Nanobody design review: Clostridium FliW

The target was the flagellar assembly factor FliW from Clostridium.

Target sequence: MKVTFKKGLPGLDEYKDYEIQEIEGGEEFKLLQCNEKKELGLVIISPFQVEKEYEIKITDEIIKNLSITSPEDVLVYSTVTLNSDPKKITANLRAPILINVHTGLAEQLITENEKYKIKHPIFKG

Starting nanobody, numbered sequentially along the chain: ELQLVESGGGLVQAGGSLTVSCAASGFIFDINAMGWSRQAPGKERELVAAIVSLGLKLYADTVKGRFTISRDNAKNTLYLQMNSLKPEDTAMYYCAAVKQPISAILTGLFDYWGQGTQVTVSG

Predicted starting complex, target first:
Amino acid sequence: MKVTFKKGLPGLDEYKDYEIQEIEGGEEFKLLQCNEKKELGLVIISPFQVEKEYEIKITDEIIKNLSITSPEDVLVYSTVTLNSDPKKITANLRAPILINVHTGLAEQLITENEKYKIKHPIFKG
Amino acid sequence: ELQLVESGGGLVQAGGSLTVSCAASGFIFDINAMGWSRQAPGKERELVAAIVSLGLKLYADTVKGRFTISRDNAKNTLYLQMNSLKPEDTAMYYCAAVKQPISAILTGLFDYWGQGTQVTVSG
Repeated sequence: MKVTFKKGLPGLDEYKDYEIQEIEGGEEFKLLQCNEKKELGLVIISPFQVEKEYEIKITDEIIKNLSITSPEDVLVYSTVTLNSDPKKITANLRAPILINVHTGLAEQLITENEKYKIKHPIFKG
Repeated sequence: ELQLVESGGGLVQAGGSLTVSCAASGFIFDINAMGWSRQAPGKERELVAAIVSLGLKLYADTVKGRFTISRDNAKNTLYLQMNSLKPEDTAMYYCAAVKQPISAILTGLFDYWGQGTQVTVSG
């Protein structure tokens, strides 16, 4: 699935065109592969697989920027920080990536909900 | 110190197969990713394949479907099975590792490198 970040990702503003790819060995994980820099890829996971009651408020600005027409058109991912110790693997639930599956437009936003952490453990011990 | 030693390179005819190996020794704890990069003469080093924590495997587009990365944790050995080899696969193959947490996979993030093993595909 091709994805375009018109504003880029924070810290990676110059790279806008990505593709979501499957990863061998982990069906819940995906690779957000940069098309403009082959060596740049981010591991991502659905925050709903990490926190089943995960909540996200989609503002009118995000609806406009991503051309969202229906809530079921929105795909949500969180970036993953990998570690050799599974208990230390984290997902950034504070800054989800939203994607309109029909337009391929995407944006990373920062949620105002303080219960969600930047380094949220994926696997509990 | 973590040490990486490659072996198994050689000369093979186009269409053939070859497995290269990388033995890890020394301080082997906290390895977050291991991988293979290759460098042909006059070209930049490029990532071929990587295996990260949880056994997630990543491949360069040029080798998908032909190469398989695997790791034997009991032997601390990384493997690259190369099938359907092409002359363009001719390169020095380097084993590499990183111990730091990974939020992005970049060729330049590897901290530890082996000396390399030459793979030459004729034909």

All structures and binding outcomes here were computational predictions, and none was measured.

The first trial changed the binder's Ile102 to Val, Ser103 to Gly and Ala104 to Ile, all in CDR3. The predicted binding call was essentially no change, and the starting design remained the parent sequence. Val102 preserved a backbone hydrogen bond with target Leu82, and Gly103, like the serine, only brushed FliW. Ile104 reached far enough to pack against target Leu42, without net benefit to the set.

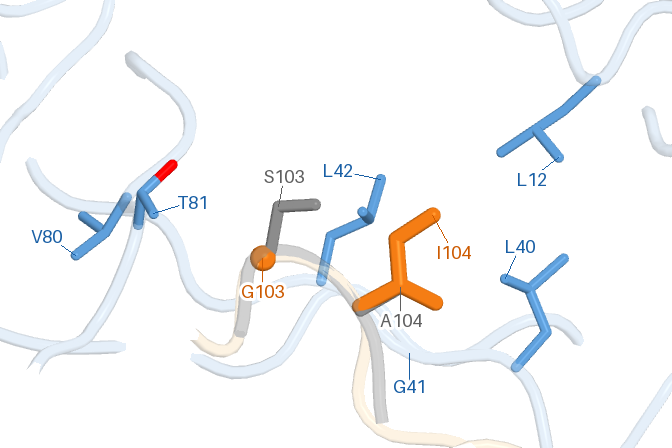
Ser103 to Gly and Ala104 to Ile, with old side chains gray, new ones orange, and target residues including Leu42 and Thr81 blue. Throughout, dashed lines are the polar contacts of just the one model drawn; some don't hold up in repeat predictions, and the text doesn't count them.

The second trial changed Leu106 to Thr in CDR3. Predicted affinity moved upward, and this variant became the parent sequence. Threonine kept the leucine's backbone hydrogen bond with target Glu39 and its packing against Leu40, while binder Thr107 took over the packing against Glu39. Binder Ser53 also settled against target Leu82, and Ser103 gained a hydrogen bond to target Thr81. A smaller, more polar side chain may have sat more comfortably beside the glutamate.

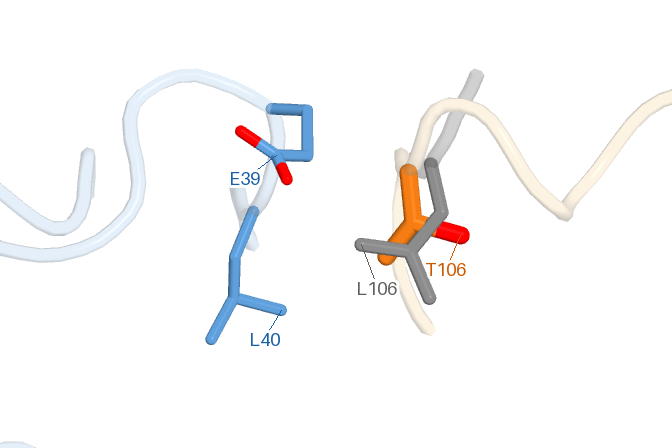
Leu106 to Thr beside target Glu39 and Leu40.

The third trial, Ile28 to Thr in CDR1, was computed to be inconsequential. Neither side chain made lasting contact with FliW, which probably explained why the added polarity mattered little.

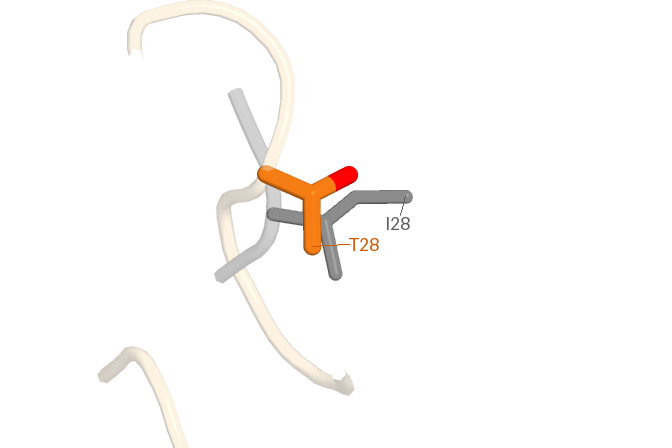
Ile28 to Thr, with no target residue near enough to draw.

In the fourth trial, Ile105 to Asp in CDR3, binding was expected to weaken sharply. Ile105 had formed a backbone hydrogen bond with target Gly41, whereas the variant could not be placed reliably on FliW. Aspartate has the same backbone groups, so the likely problem was partly burying a charge near the target's nonpolar Leu31 and Val43.

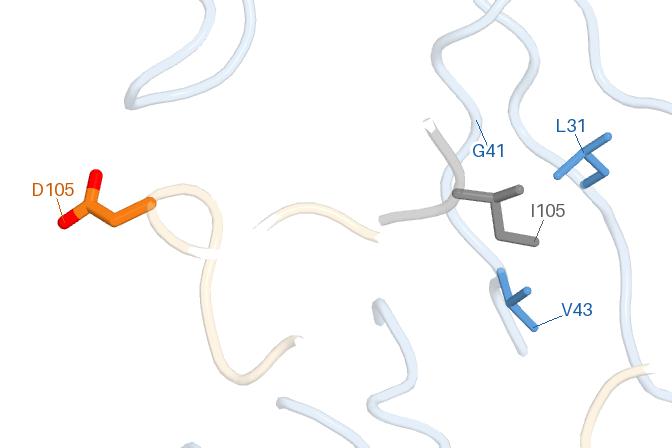
Ile105 to Asp, laid onto the earlier pose, near target Leu31, Gly41 and Val43.

The fifth trial combined Leu58 to Thr in CDR2 with Ile102 to Val and Ala104 to Ile. The computed binding call was a loss. Leu58 had rested against target Ile23 and Leu31, and the variant's binding position was uncertain. Because the other two mutations had been tolerated in the first trial, suspicion fell on threonine being too short and polar for that hydrophobic patch, although it was not tested alone.

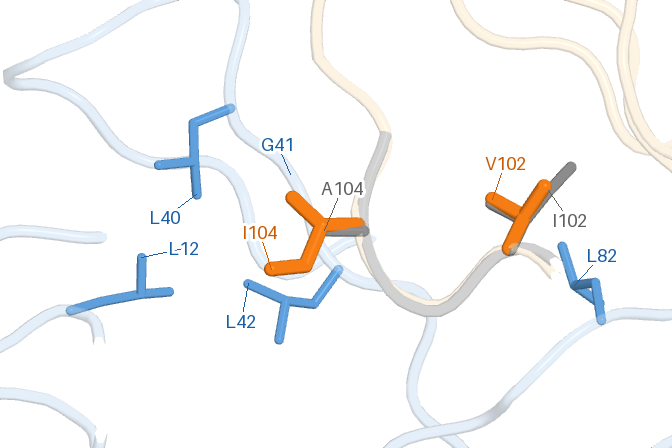
Ala104 to Ile and Ile102 to Val near target Leu12, Leu40, Leu42 and Leu82.

Under Ala104 to Ile alone, the sixth trial, modelled affinity hardly moved, and the mutation was not kept. Alanine had only grazed FliW, while isoleucine packed against target Leu12, Leu40 and Leu42. Binder Ser53 lost its packing against target Leu82, however, which may have offset the added hydrophobic contact.

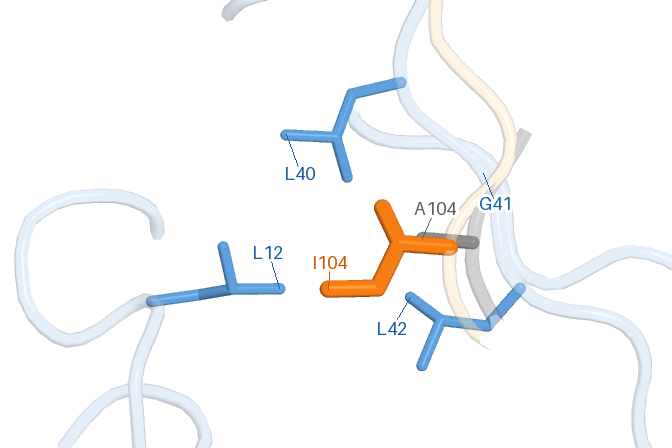
Ala104 to Ile among target Leu12, Leu40, Gly41 and Leu42.

The seventh trial changed Val52 to Tyr and Leu56 to Arg in CDR2, along with Ala104 to Arg. The predicted verdict was strongly detrimental. Val52 had lain against target Leu82, and Leu56 against Ile23, Gly25 and Phe29, but no dependable complex emerged for the variant. Tyrosine may have crowded the interface, and either arginine could have pressed a charge against nonpolar surface. Their effects could not be separated.

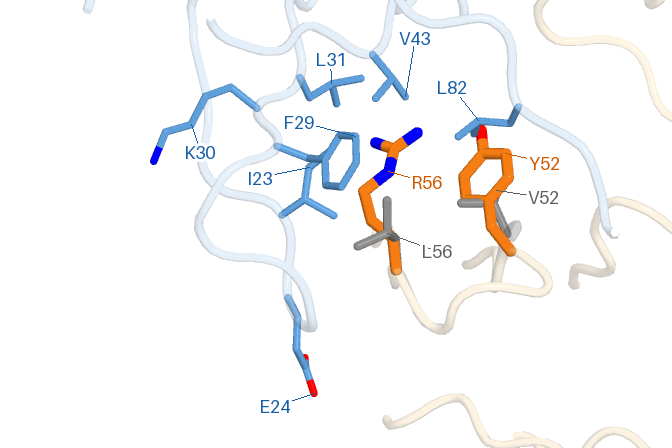
Leu56 to Arg and Val52 to Tyr, laid onto the earlier pose, near target Ile23, Phe29 and Leu82.

The eighth trial changed Asn32 to Val in CDR1, Val52 to Leu and Ile102 to Val. Binding was expected to strengthen greatly, and all three entered the parent sequence. Val32 gave up the asparagine's hydrogen bonds to target Ser84, kept its packing against Asn83 and Ser84, and reached Leu82. Leu52 maintained contact with that same leucine, and Val102 now packed against it too. Binder Ser103 traded its hydrogen bond to target Thr81 for packing. A snugger hydrophobic enclosure of Leu82 was a plausible explanation, though no single mutation could take the credit.

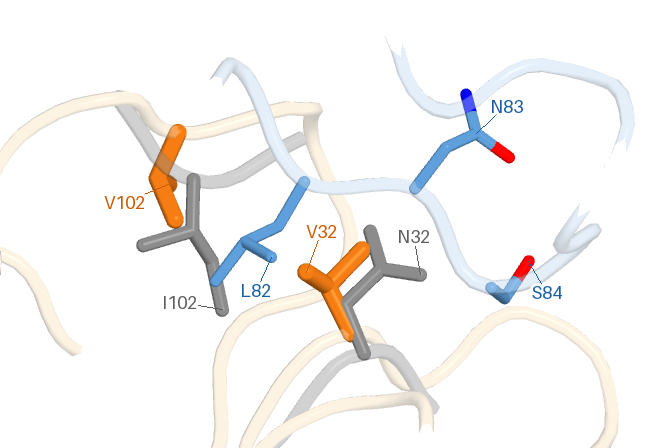
Asn32 to Val and Ile102 to Val around target Leu82, Asn83 and Ser84.

The ninth trial changed Asp30 to Asn and Val32 to Asn in CDR1, and Gly108 to Glu in CDR3. The modelled binding call was a loss. Position 30 still only skimmed target Ser84, and position 108 stayed off the interface. Asn32 recovered its hydrogen bonds to Ser84, but both it and Val102 lacked packing against target Leu82, suggesting that the nonpolar contact was worth more than those bonds.

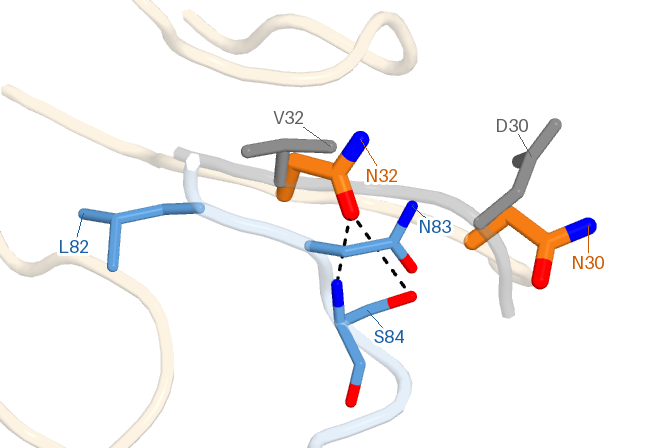
Val32 to Asn and Asp30 to Asn near target Leu82, Asn83 and Ser84.

The tenth trial combined Ile28 to Thr, Asp30 to Asn and, in CDR3, Gln100 to Asp. Predicted affinity stayed about level, and the parent sequence stood. The CDR1 positions remained peripheral. Unlike the glutamine, Asp100 engaged FliW, packing against Asn83 and Ser84 and hydrogen bonding to the latter. Binder Val102 and Ser103 lost their packing against target Leu82 and Thr81, respectively, perhaps cancelling any gain.

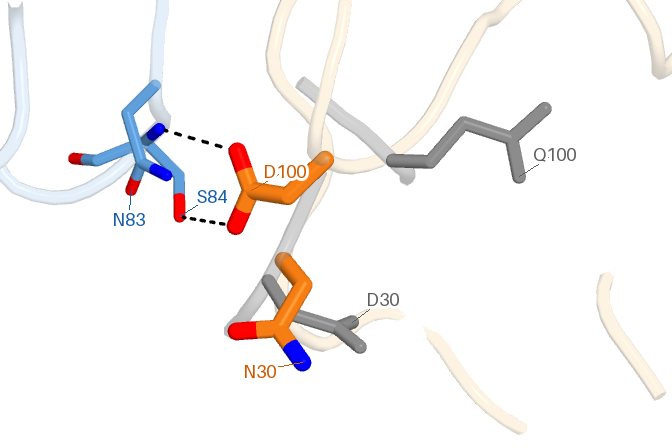
Gln100 to Asp and Asp30 to Asn beside target Asn83 and Ser84.

The eleventh trial, Ile28 to Thr with Val32 to Asn, was computed to be detrimental. Again Asn32 hydrogen bonded to target Ser84, while binder positions 32 and 102 stopped packing against Leu82. Since Thr28 stayed clear of FliW and had been neutral alone, the result pointed to valine at 32 as a contributor to the earlier gain.

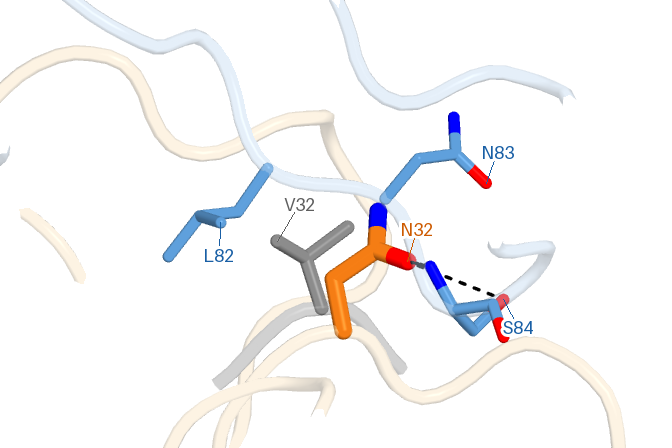
Val32 to Asn beside target Leu82, Asn83 and Ser84.

The twelfth trial applied Asp30 to Gly, with Ser103 to Pro and Thr107 to Leu in CDR3, and binding was expected to weaken. Gly30 and Leu107 made only glancing contact. Pro103 lost the serine's packing against target Thr81, and Val102 no longer packed against Leu82, although binder Ala104 gained contact with target Leu42. Proline's rigid backbone may have distorted the loop, but its effect was not isolated.

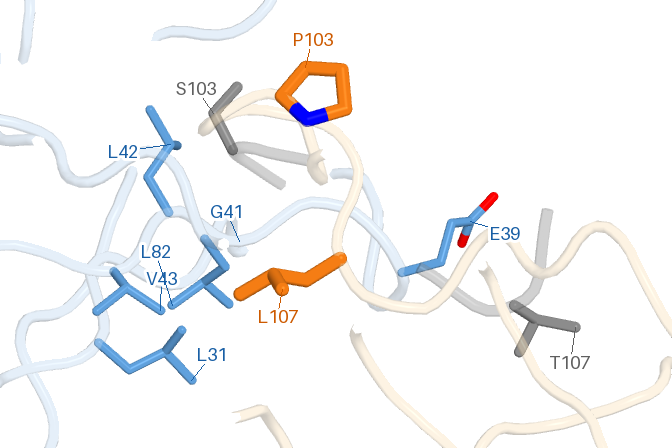
Thr107 to Leu and Ser103 to Pro, with the old binder laid onto the new pose, near target Glu39, Leu42 and Leu82.

For the thirteenth trial, Lys99 to Arg and Ser103 to Gly in CDR3, the predicted binding call was no real change, and neither was kept. Neither basic residue at 99 engaged FliW steadily. Gly103 only brushed target Thr81 and its surroundings, suggesting that the serine's packing there was dispensable.

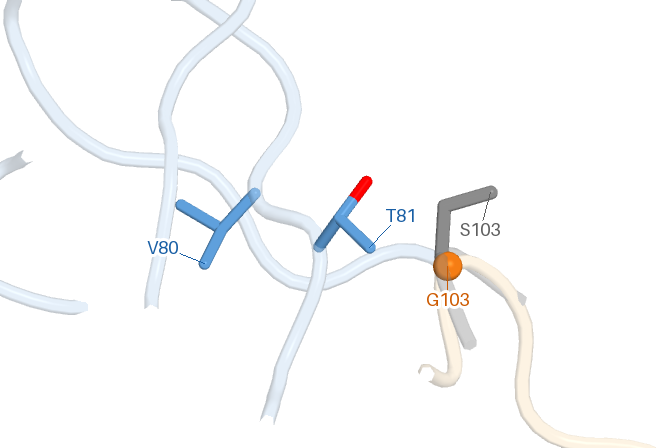
Ser103 to Gly beside target Val80 and Thr81.

The fourteenth trial applied Ala104 to Ile to the newer parent sequence. Computed affinity was about the same, so alanine stayed. Isoleucine again met target Leu12, Leu40 and Leu42, but binder Leu54, Val102 and Thr106 lost packing against target Pro86, Leu82 and Glu39, respectively. The extra bulk appeared to redistribute contact without improving the fit.

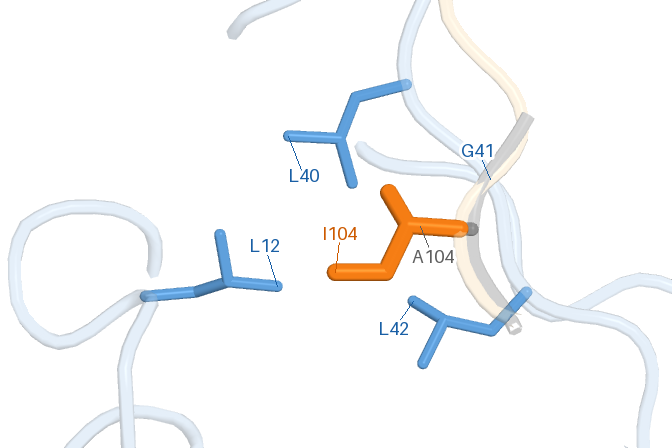
Ala104 to Ile near target Leu12, Leu40, Gly41 and Leu42.

The fifteenth trial paired Leu56 to Met with Ser103 to Leu. The predicted verdict was beneficial, and both were carried forward. Met56 still lay against target Ile23 and Phe29 and reached Gly26 in place of Gly25. Leu103 exchanged the serine's packing against target Thr81 for light contact along Gly41 to Val43 and Thr79 to Thr81. Binder Ser53 regained target Leu82, Thr107 replaced Thr106 against Glu39, and Leu58 lost target Leu31. Flexible methionine may have fitted the target loop better, but these mixed changes did not clearly explain the gain.

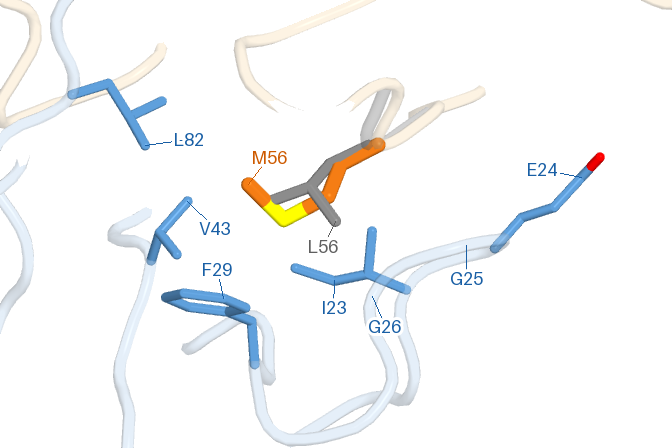
Leu56 to Met near target Ile23, Gly25, Gly26 and Phe29.

That variant was the best overall, with predicted binding far better than at the start and a confidently modelled interface. It carried Asn32 to Val, Val52 to Leu, Leu56 to Met, Ile102 to Val, Ser103 to Leu and Leu106 to Thr.

Final sequence: ELQLVESGGGLVQAGGSLTVSCAASGFIFDIVAMGWSRQAPGKERELVAAILSLGMKLYADTVKGRFTISRDNAKNTLYLQMNSLKPEDTAMYYCAAVKQPVLAITTGLFDYWGQGTQVTVSG

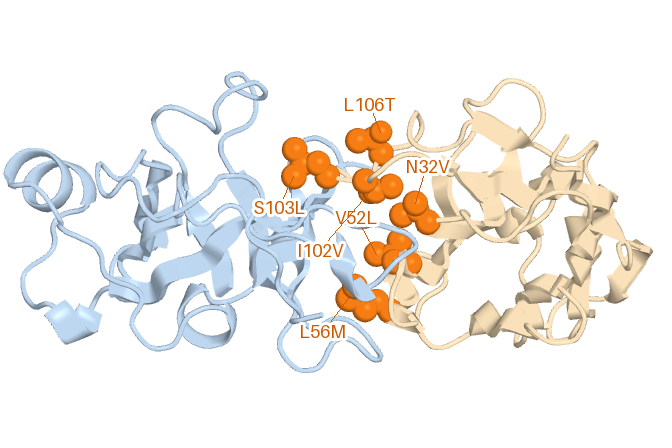
The final complex, with FliW pale blue, the binder pale orange, and side chains that differ from the start as orange spheres.

The predictions favored a binder that surrounded FliW's Leu82 with aliphatic side chains at positions 32, 52 and 102, with the clearest evidence for valine over asparagine at 32. They also favored a nonpolar CDR2: Leu54, never varied, against target Phe29, Pro86, Ile89 and Phe123, methionine or leucine at 56 against Ile23 and Phe29, and Leu58 against Ile23. Backbone hydrogen bonds tied binder Lys57, Val102 and Ile105 to target Glu24, Leu82 and Gly41, respectively, and threonine was preferred to leucine at 106. Changes at binder positions 28, 99 and 100, and isoleucine at 104, offered little.

The clearest thing to avoid was aspartate at binder position 105. Tyrosine at 52, arginine at 56 or 104, threonine at 58 and proline at 103 were also suspect, though each appeared only in combination. Overall, the predictions favored close nonpolar packing and intact backbone pairing over added charge or extra hydrogen bonds to target Ser84.